Substitutions in an antibody Fv against a YdhG-like domain-containing protein

The target is a YdhG-like domain-containing protein: MKIDPEILEYNRAQPGEYQQVCDILFREISANLPEAENKIWHAHPVWFLDKNPIVGYSKQKKGIRLMFWSGADFDEDDLSERGKKFKDASIFFTSVKQINVDDLIRWIQKSRDIQWDYKNLVKRKGVLERLK

The starting Fv, numbered sequentially along each chain, is: VH: QVELVQSGAEVKKPGESLKISCKGSGYKFANYVIGWVRQAPGKGLEWMGIIQPYDGDARYSPSFQGQVTISADKSISTAYLQWSSLKASDTAMYYCARRSRGLPSNNLAYWGQGTLVTVSS VL: DIALTQPASVSGSPGQSITISCTGTSSDIGAELVFSWYQQHPGKAPKLMIYEDTKRPSGVSNRFSGSKSGNTASLTISGLQAEDEADYYCSSSRFLKTSLVFGGGTKLTVL

Backbone model:
Amino acid sequence: MKIDPEILEYNRAQPGEYQQVCDILFREISANLPEAENKIWHAHPVWFLDKNPIVGYSKQKKGIRLMFWSGADFDEDDLSERGKKFKDASIFFTSVKQINVDDLIRWIQKSRDIQWDYKNLVKRKGVLERLK
Amino acid sequence: QVELVQSGAEVKKPGESLKISCKGSGYKFANYVIGWVRQAPGKGLEWMGIIQPYDGDARYSPSFQGQVTISADKSISTAYLQWSSLKASDTAMYYCARRSRGLPSNNLAYWGQGTLVTVSS
Amino acid sequence: DIALTQPASVSGSPGQSITISCTGTSSDIGAELVFSWYQQHPGKAPKLMIYEDTKRPSGVSNRFSGSKSGNTASLTISGLQAEDEADYYCSSSRFLKTSLVFGGGTKLTVL
Repeated sequence: MKIDPEILEYNRAQPGEYQQVCDILFREISANLPEAENKIWHAHPVWFLDKNPIVGYSKQKKGIRLMFWSGADFDEDDLSERGKKFKDASIFFTSVKQINVDDLIRWIQKSRDIQWDYKNLVKRKGVLERLK
Repeated sequence: QVELVQSGAEVKKPGESLKISCKGSGYKFANYVIGWVRQAPGKGLEWMGIIQPYDGDARYSPSFQGQVTISADKSISTAYLQWSSLKASDTAMYYCARRSRGLPSNNLAYWGQGTLVTVSS
Repeated sequence: DIALTQPASVSGSPGQSITISCTGTSSDIGAELVFSWYQQHPGKAPKLMIYEDTKRPSGVSNRFSGSKSGNTASLTISGLQAEDEADYYCSSSRFLKTSLVFGGGTKLTVL
């Protein structure tokens, strides 16, 4: 599996326990989505399937945000931070104690099965269509 | 309200097969792992393993790898624990359990009533 | 592997406070053990009393409190009542694993 070294630099730059949160998310996403391309995109780590963004994380004021681009359709109550315009859904972590690995694995699996077509969003002038 | 209801007590002989069940209700069954916990008579709690009903992935404690089969059928909201050939040492109470929503670690907030399995010659 | 050690028994009188200890080891670098506590009355399923070291689920009396120092967790029960007589188990998960480990259990007797 190819690993973008800029992601490792991103994780190492995070303060305190946030570095550990990022390292866990990186390891679990990489292990459970090994076919995905990964890179820094819009200043934070993102994973792609066939150029479609799937999952990423970023440091924000509330903590480390884990976001699934199609997560609004996962039927997952813990992905409670929902985008208003698109289909993204997120959860925030401030401590490694808040990470449930079983949930993370299931969310990653759902992200393969349920996808909106973000890669063509600009081509379709902001109209988001279901891919799978 | 979340509820886990287990199948009834079993009295078996060594070498027989057995499949016990745990039916979940009051929640999105596919969205939560079900864990199995063994308690031999007069002994403590032992973690056996889990099933992820969404994709059928089962994972076992090393002590139980190859000793039992854990599975689920999400279409009927049911998890299973199964032996192909029971031993007298399998005599125990068996519990299924599930974590609460929003509890991030493997905290077991909901428990079935238990299934007593007695294996004797 | 995580190994959790509890005393086999503790006792106290009605109205007193008692503490049950649970000491664990962790081989994971940078990992911290996260503890939970369960109460089990004879013939009954265990009941979650404390999670994330110190938190109580809804419906659990504030007479039960949890604390942690290093890899030693403590369950403190204040104002002991006869109904508190039960077996108590600590548990911890291996950080980043999907399995639990239980301590051997502590029998609490209320005299």

All structures and outcomes here are computational predictions, and none comes from an assay.

The first mutant has heavy-chain N to Q at position 31 and Y to W at position 54. The pair is predicted to render the binder far less potent. In the starting design, heavy-chain N31 hydrogen-bonds to target D75, R106 and K110, while heavy-chain Y54 lies against target R106, Q109 and K110 and hydrogen-bonds to D113. Neither larger replacement holds a steady contact, and the binder shifts position. The starting design remains the template, the best design so far.

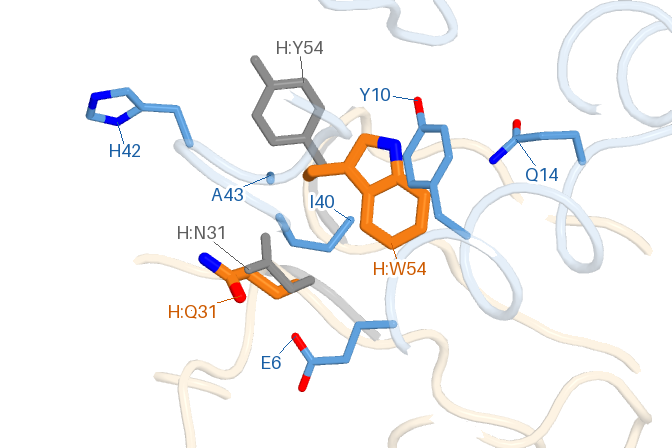
Heavy-chain N to Q at 31 and Y to W at 54, with the old binder overlaid on the new pose: old side chains gray, new orange, and target residues including Y10 and H42 blue. Dashes in these pictures mark polar contacts in a single prediction; only those that persist from model to model count as bonds in the text.

After heavy-chain Y to K at position 32 and R to T at position 99, predicted binding is worse than the template's. Either residue at 32 only grazes target R106, so the likelier cause is the lost salt bridge from heavy-chain R99 to target D103.

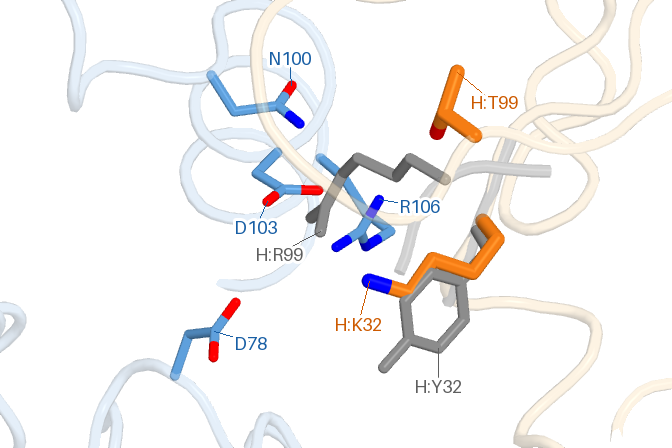
Heavy-chain Y to K at 32 and R to T at 99, with target D103 and R106.

Consider heavy-chain L to G at position 103 with light-chain A to Y at position 31. Predicted affinity is raised, and this mutant becomes the template. The leucine hardly reaches target N100, whereas glycine hydrogen-bonds to it through the backbone, perhaps helped by its flexibility. The tyrosine merely brushes target R27. The gain comes although heavy-chain R101 loses its salt bridge to target D77.

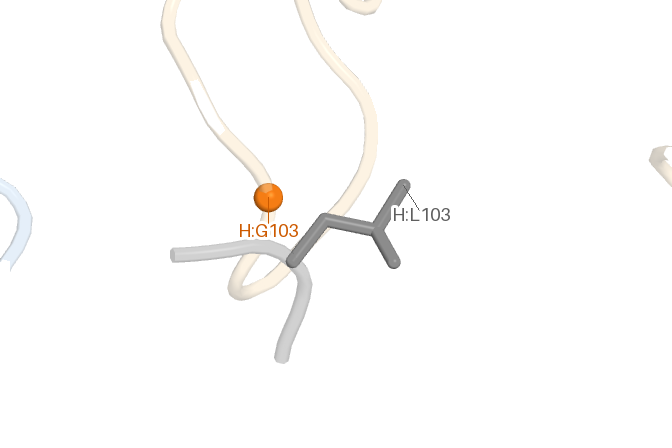
Heavy-chain L to G at 103.

Heavy-chain N to L at position 31 with light-chain L to I at position 96 is expected to render the binder far less potent. Leucine cannot make the asparagine's side-chain hydrogen bonds, and isoleucine may fit differently against target I24 and V101. The mutant cannot be placed reliably on the target, so both explanations are conjecture.

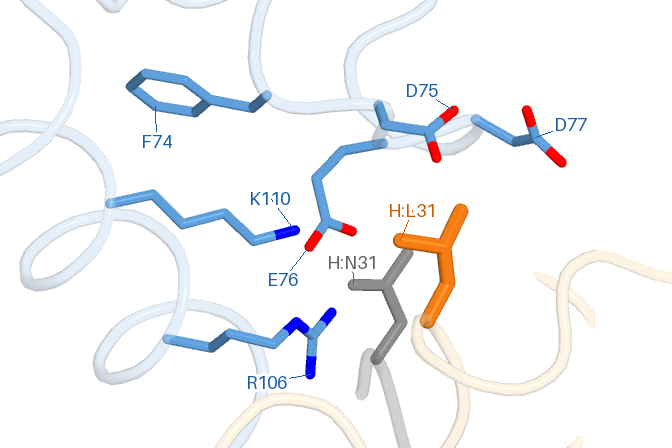
Heavy-chain N to L at 31, with target D75, R106 and K110.

After heavy-chain D to S at position 55 and R to K at position 59, modelled binding is better than the template's, and both substitutions are carried forward. Position 55 stays peripheral, but lysine forms a salt bridge with target D102 where arginine only skims I105. Heavy-chain D57 and N106 also gain hydrogen bonds to target Q109 and N100, respectively.

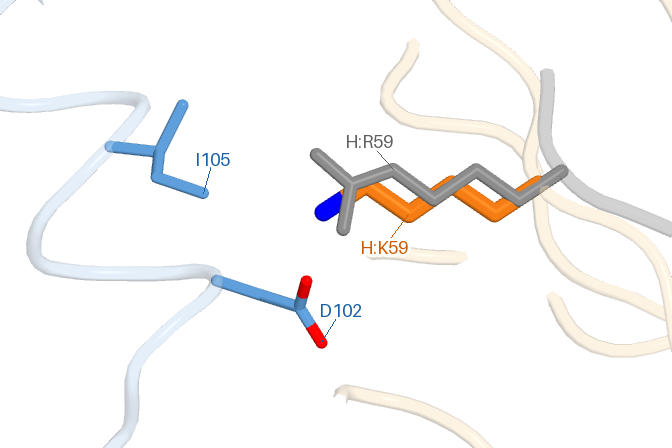
Heavy-chain R to K at 59, with target D102 and I105.

Consider heavy-chain Y to H at position 54 and S to L at position 105. Predicted affinity is greatly lowered. Histidine still rests on target R106 and K110 but loses Q109 and the hydrogen bond to D113, plausibly because it is shorter. Position 105 makes little contact either way, though neighbouring heavy-chain P104 and N106 each lose an interaction.

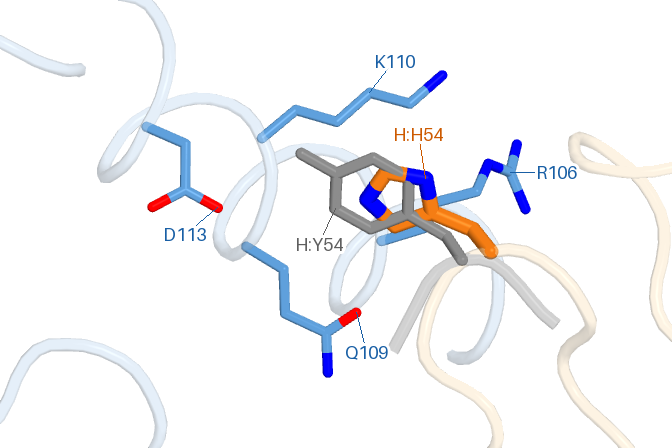
Heavy-chain Y to H at 54, with target R106, Q109, K110 and D113.

Heavy-chain N to E at position 31 with D to N at position 57 is predicted to render the binder far less potent. Glutamate pairs with target K110, but its charge also sits beside target D75 and E76, where repulsion may outweigh that gain. Heavy-chain position 57 meanwhile gives up its hydrogen bond to target Q109.

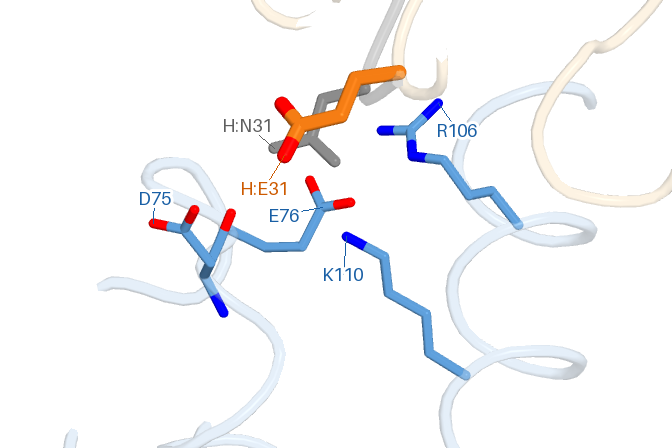
Heavy-chain N to E at 31, with target D75, E76 and K110.

After heavy-chain Y to F at position 32 and light-chain G to Y at position 30, computed binding is on par with that of the template, which is kept. Phenylalanine, like the residue it replaces, scarcely meets target R106. The new light-chain ring settles against target Q20 without evident benefit.

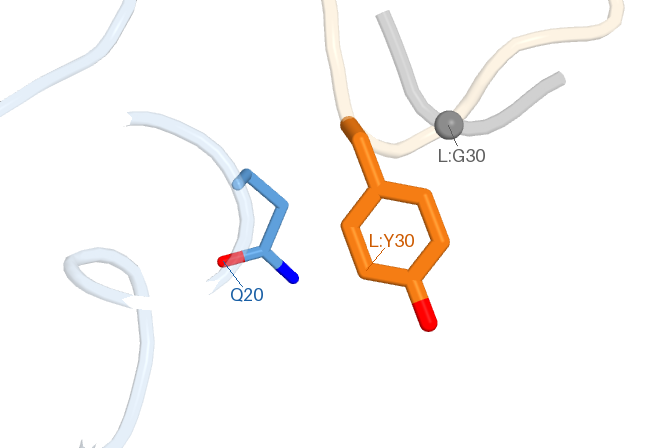
Light-chain G to Y at 30, with target Q20.

Consider heavy-chain Q to K at position 52 and P to Y at position 104. Expected affinity is lowered. Lysine gains a salt bridge to target D102 but forfeits glutamine's hydrogen bond to that residue's backbone and its packing against R106. Tyrosine keeps proline's contact with target K97 but not Q98. Heavy-chain N106 also loses its hydrogen bonds, suggesting a disturbed loop.

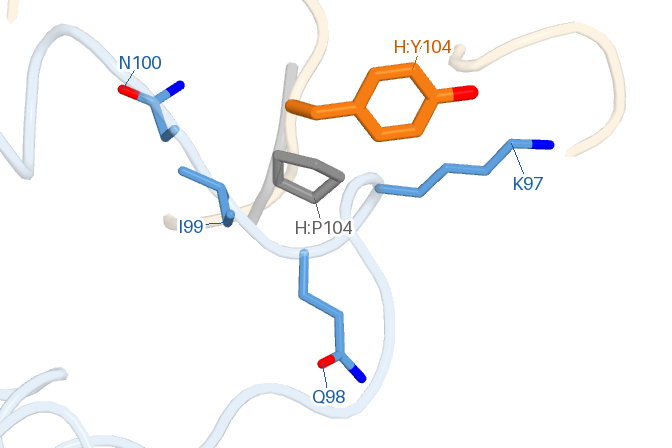
Heavy-chain P to Y at 104, with target K97, Q98 and N100.

Heavy-chain N to Y at position 106 with light-chain F to Y at position 95 leaves predicted potency about the same, and the template stands. The heavy-chain tyrosine keeps a hydrogen bond to target D102 and trades the one to N100 for packing against D102. The light-chain ring moves from target V96 to K97. These exchanges appear to balance.

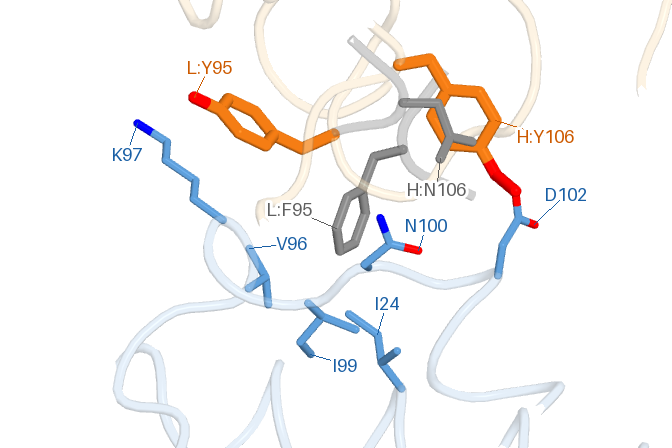
Heavy-chain N to Y at 106 and light-chain F to Y at 95, with target V96, K97, N100 and D102.

After heavy-chain G to S at position 103 and light-chain L to G at position 96, predicted binding is better, making this the new template. Serine loses the backbone hydrogen bond to target N100, so that bond is dispensable here. The light-chain glycine gains one to target R27, and light-chain Y31 now lies against target Q20 and I24. Removing the leucine may let the light chain approach more closely.

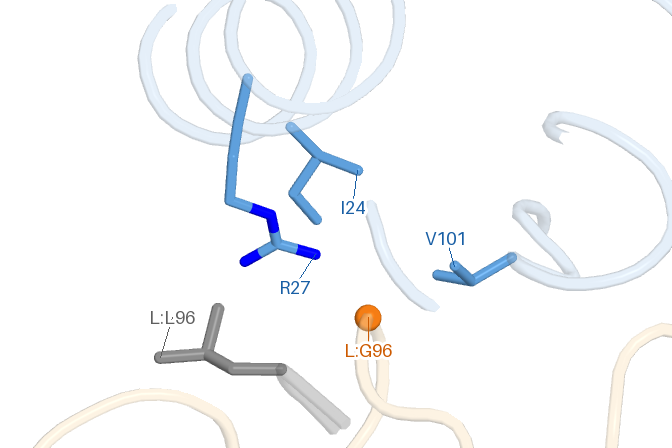
Light-chain L to G at 96, with target I24, R27 and V101 and the old binder overlaid on the new pose.

Consider heavy-chain Y to K at position 54 with light-chain Y to V at position 31. Modelled affinity is sharply lowered, and no dependable binding arrangement emerges. Lysine would bring positive charge near target R106 and K110, while valine is probably too small to span target Q20, I24 and V96 as tyrosine does. Either could be responsible.

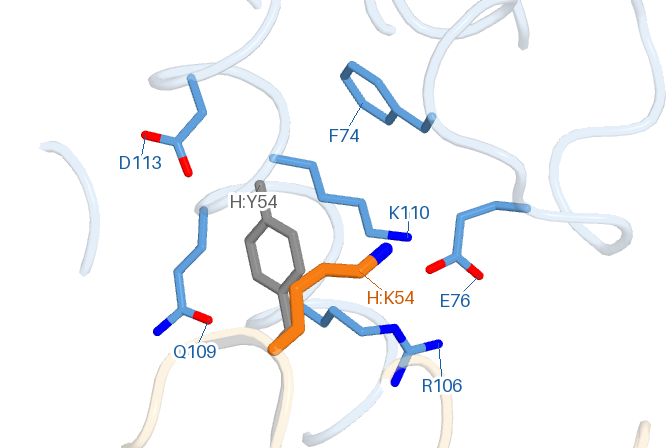
Heavy-chain Y to K at 54, overlaid on the template's pose, with target R106, K110 and D113.

Heavy-chain R to K at position 101 with N to S at position 106 is predicted to render the binder neither more nor less potent. Lysine makes a salt bridge to target D77 that the template lacks, perhaps offsetting the loss of asparagine's hydrogen bond to target N100. The template is unchanged.

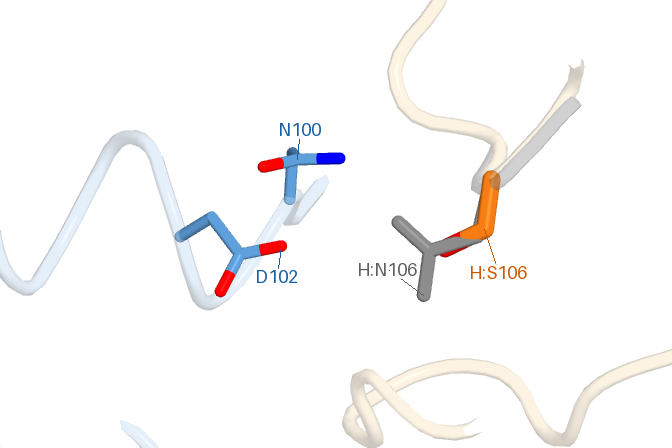
Heavy-chain N to S at 106, with target N100 and D102.

After heavy-chain N to K at position 31 and light-chain T to S at position 98, computed binding is worse than the template's. Lysine loses the hydrogen bonds to target D75 and K110, and its salt bridge to D77 simply replaces one from heavy-chain K28. Serine hydrogen-bonds to target D102 but lacks threonine's packing against V101 and D102.

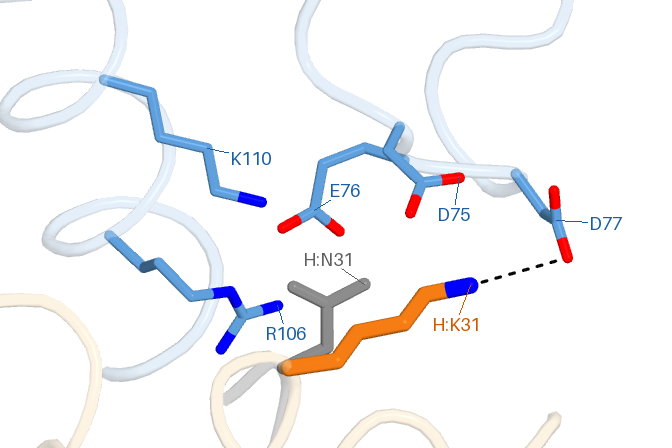
Heavy-chain N to K at 31, with target D75, D77 and K110.

The best design carries heavy-chain S55, K59 and S103 with light-chain Y31 and G96. It has a confidently modelled interface and is predicted to bind far better than the starting design: VH: QVELVQSGAEVKKPGESLKISCKGSGYKFANYVIGWVRQAPGKGLEWMGIIQPYSGDAKYSPSFQGQVTISADKSISTAYLQWSSLKASDTAMYYCARRSRGSPSNNLAYWGQGTLVTVSS VL: DIALTQPASVSGSPGQSITISCTGTSSDIGYELVFSWYQQHPGKAPKLMIYEDTKRPSGVSNRFSGSKSGNTASLTISGLQAEDEADYYCSSSRFGKTSLVFGGGTKLTVL

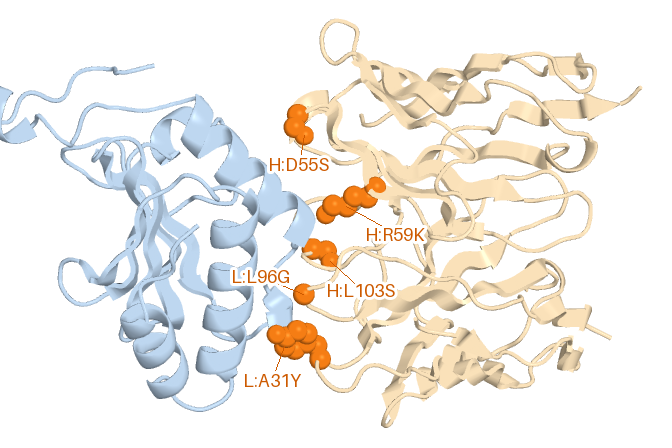
The final complex, with the target pale blue, the binder pale orange and side chains that differ from the start as orange spheres.

Because every substitution comes paired, individual preferences are inferences. The predictions favor a short, neutral amide at heavy-chain 31, between the target's acidic D75 and basic R106 and K110, and tyrosine at heavy-chain 54, covering that helix and reaching target D113. Around target N100, D102 and D103 they favor basic heavy-chain K59 and R99, supported by Q52 and P104 of the same chain. On the light chain they favor an aromatic at 31 against target Q20, I24 and V96, and glycine at 96 beside target R27. Heavy-chain 101 and 106 appear tolerant. The changes to avoid most are longer, charged or nonpolar residues at heavy-chain 31 and replacement of heavy-chain Y54, since every mutant altering either position is predicted to bind worse, even when it gains a salt bridge.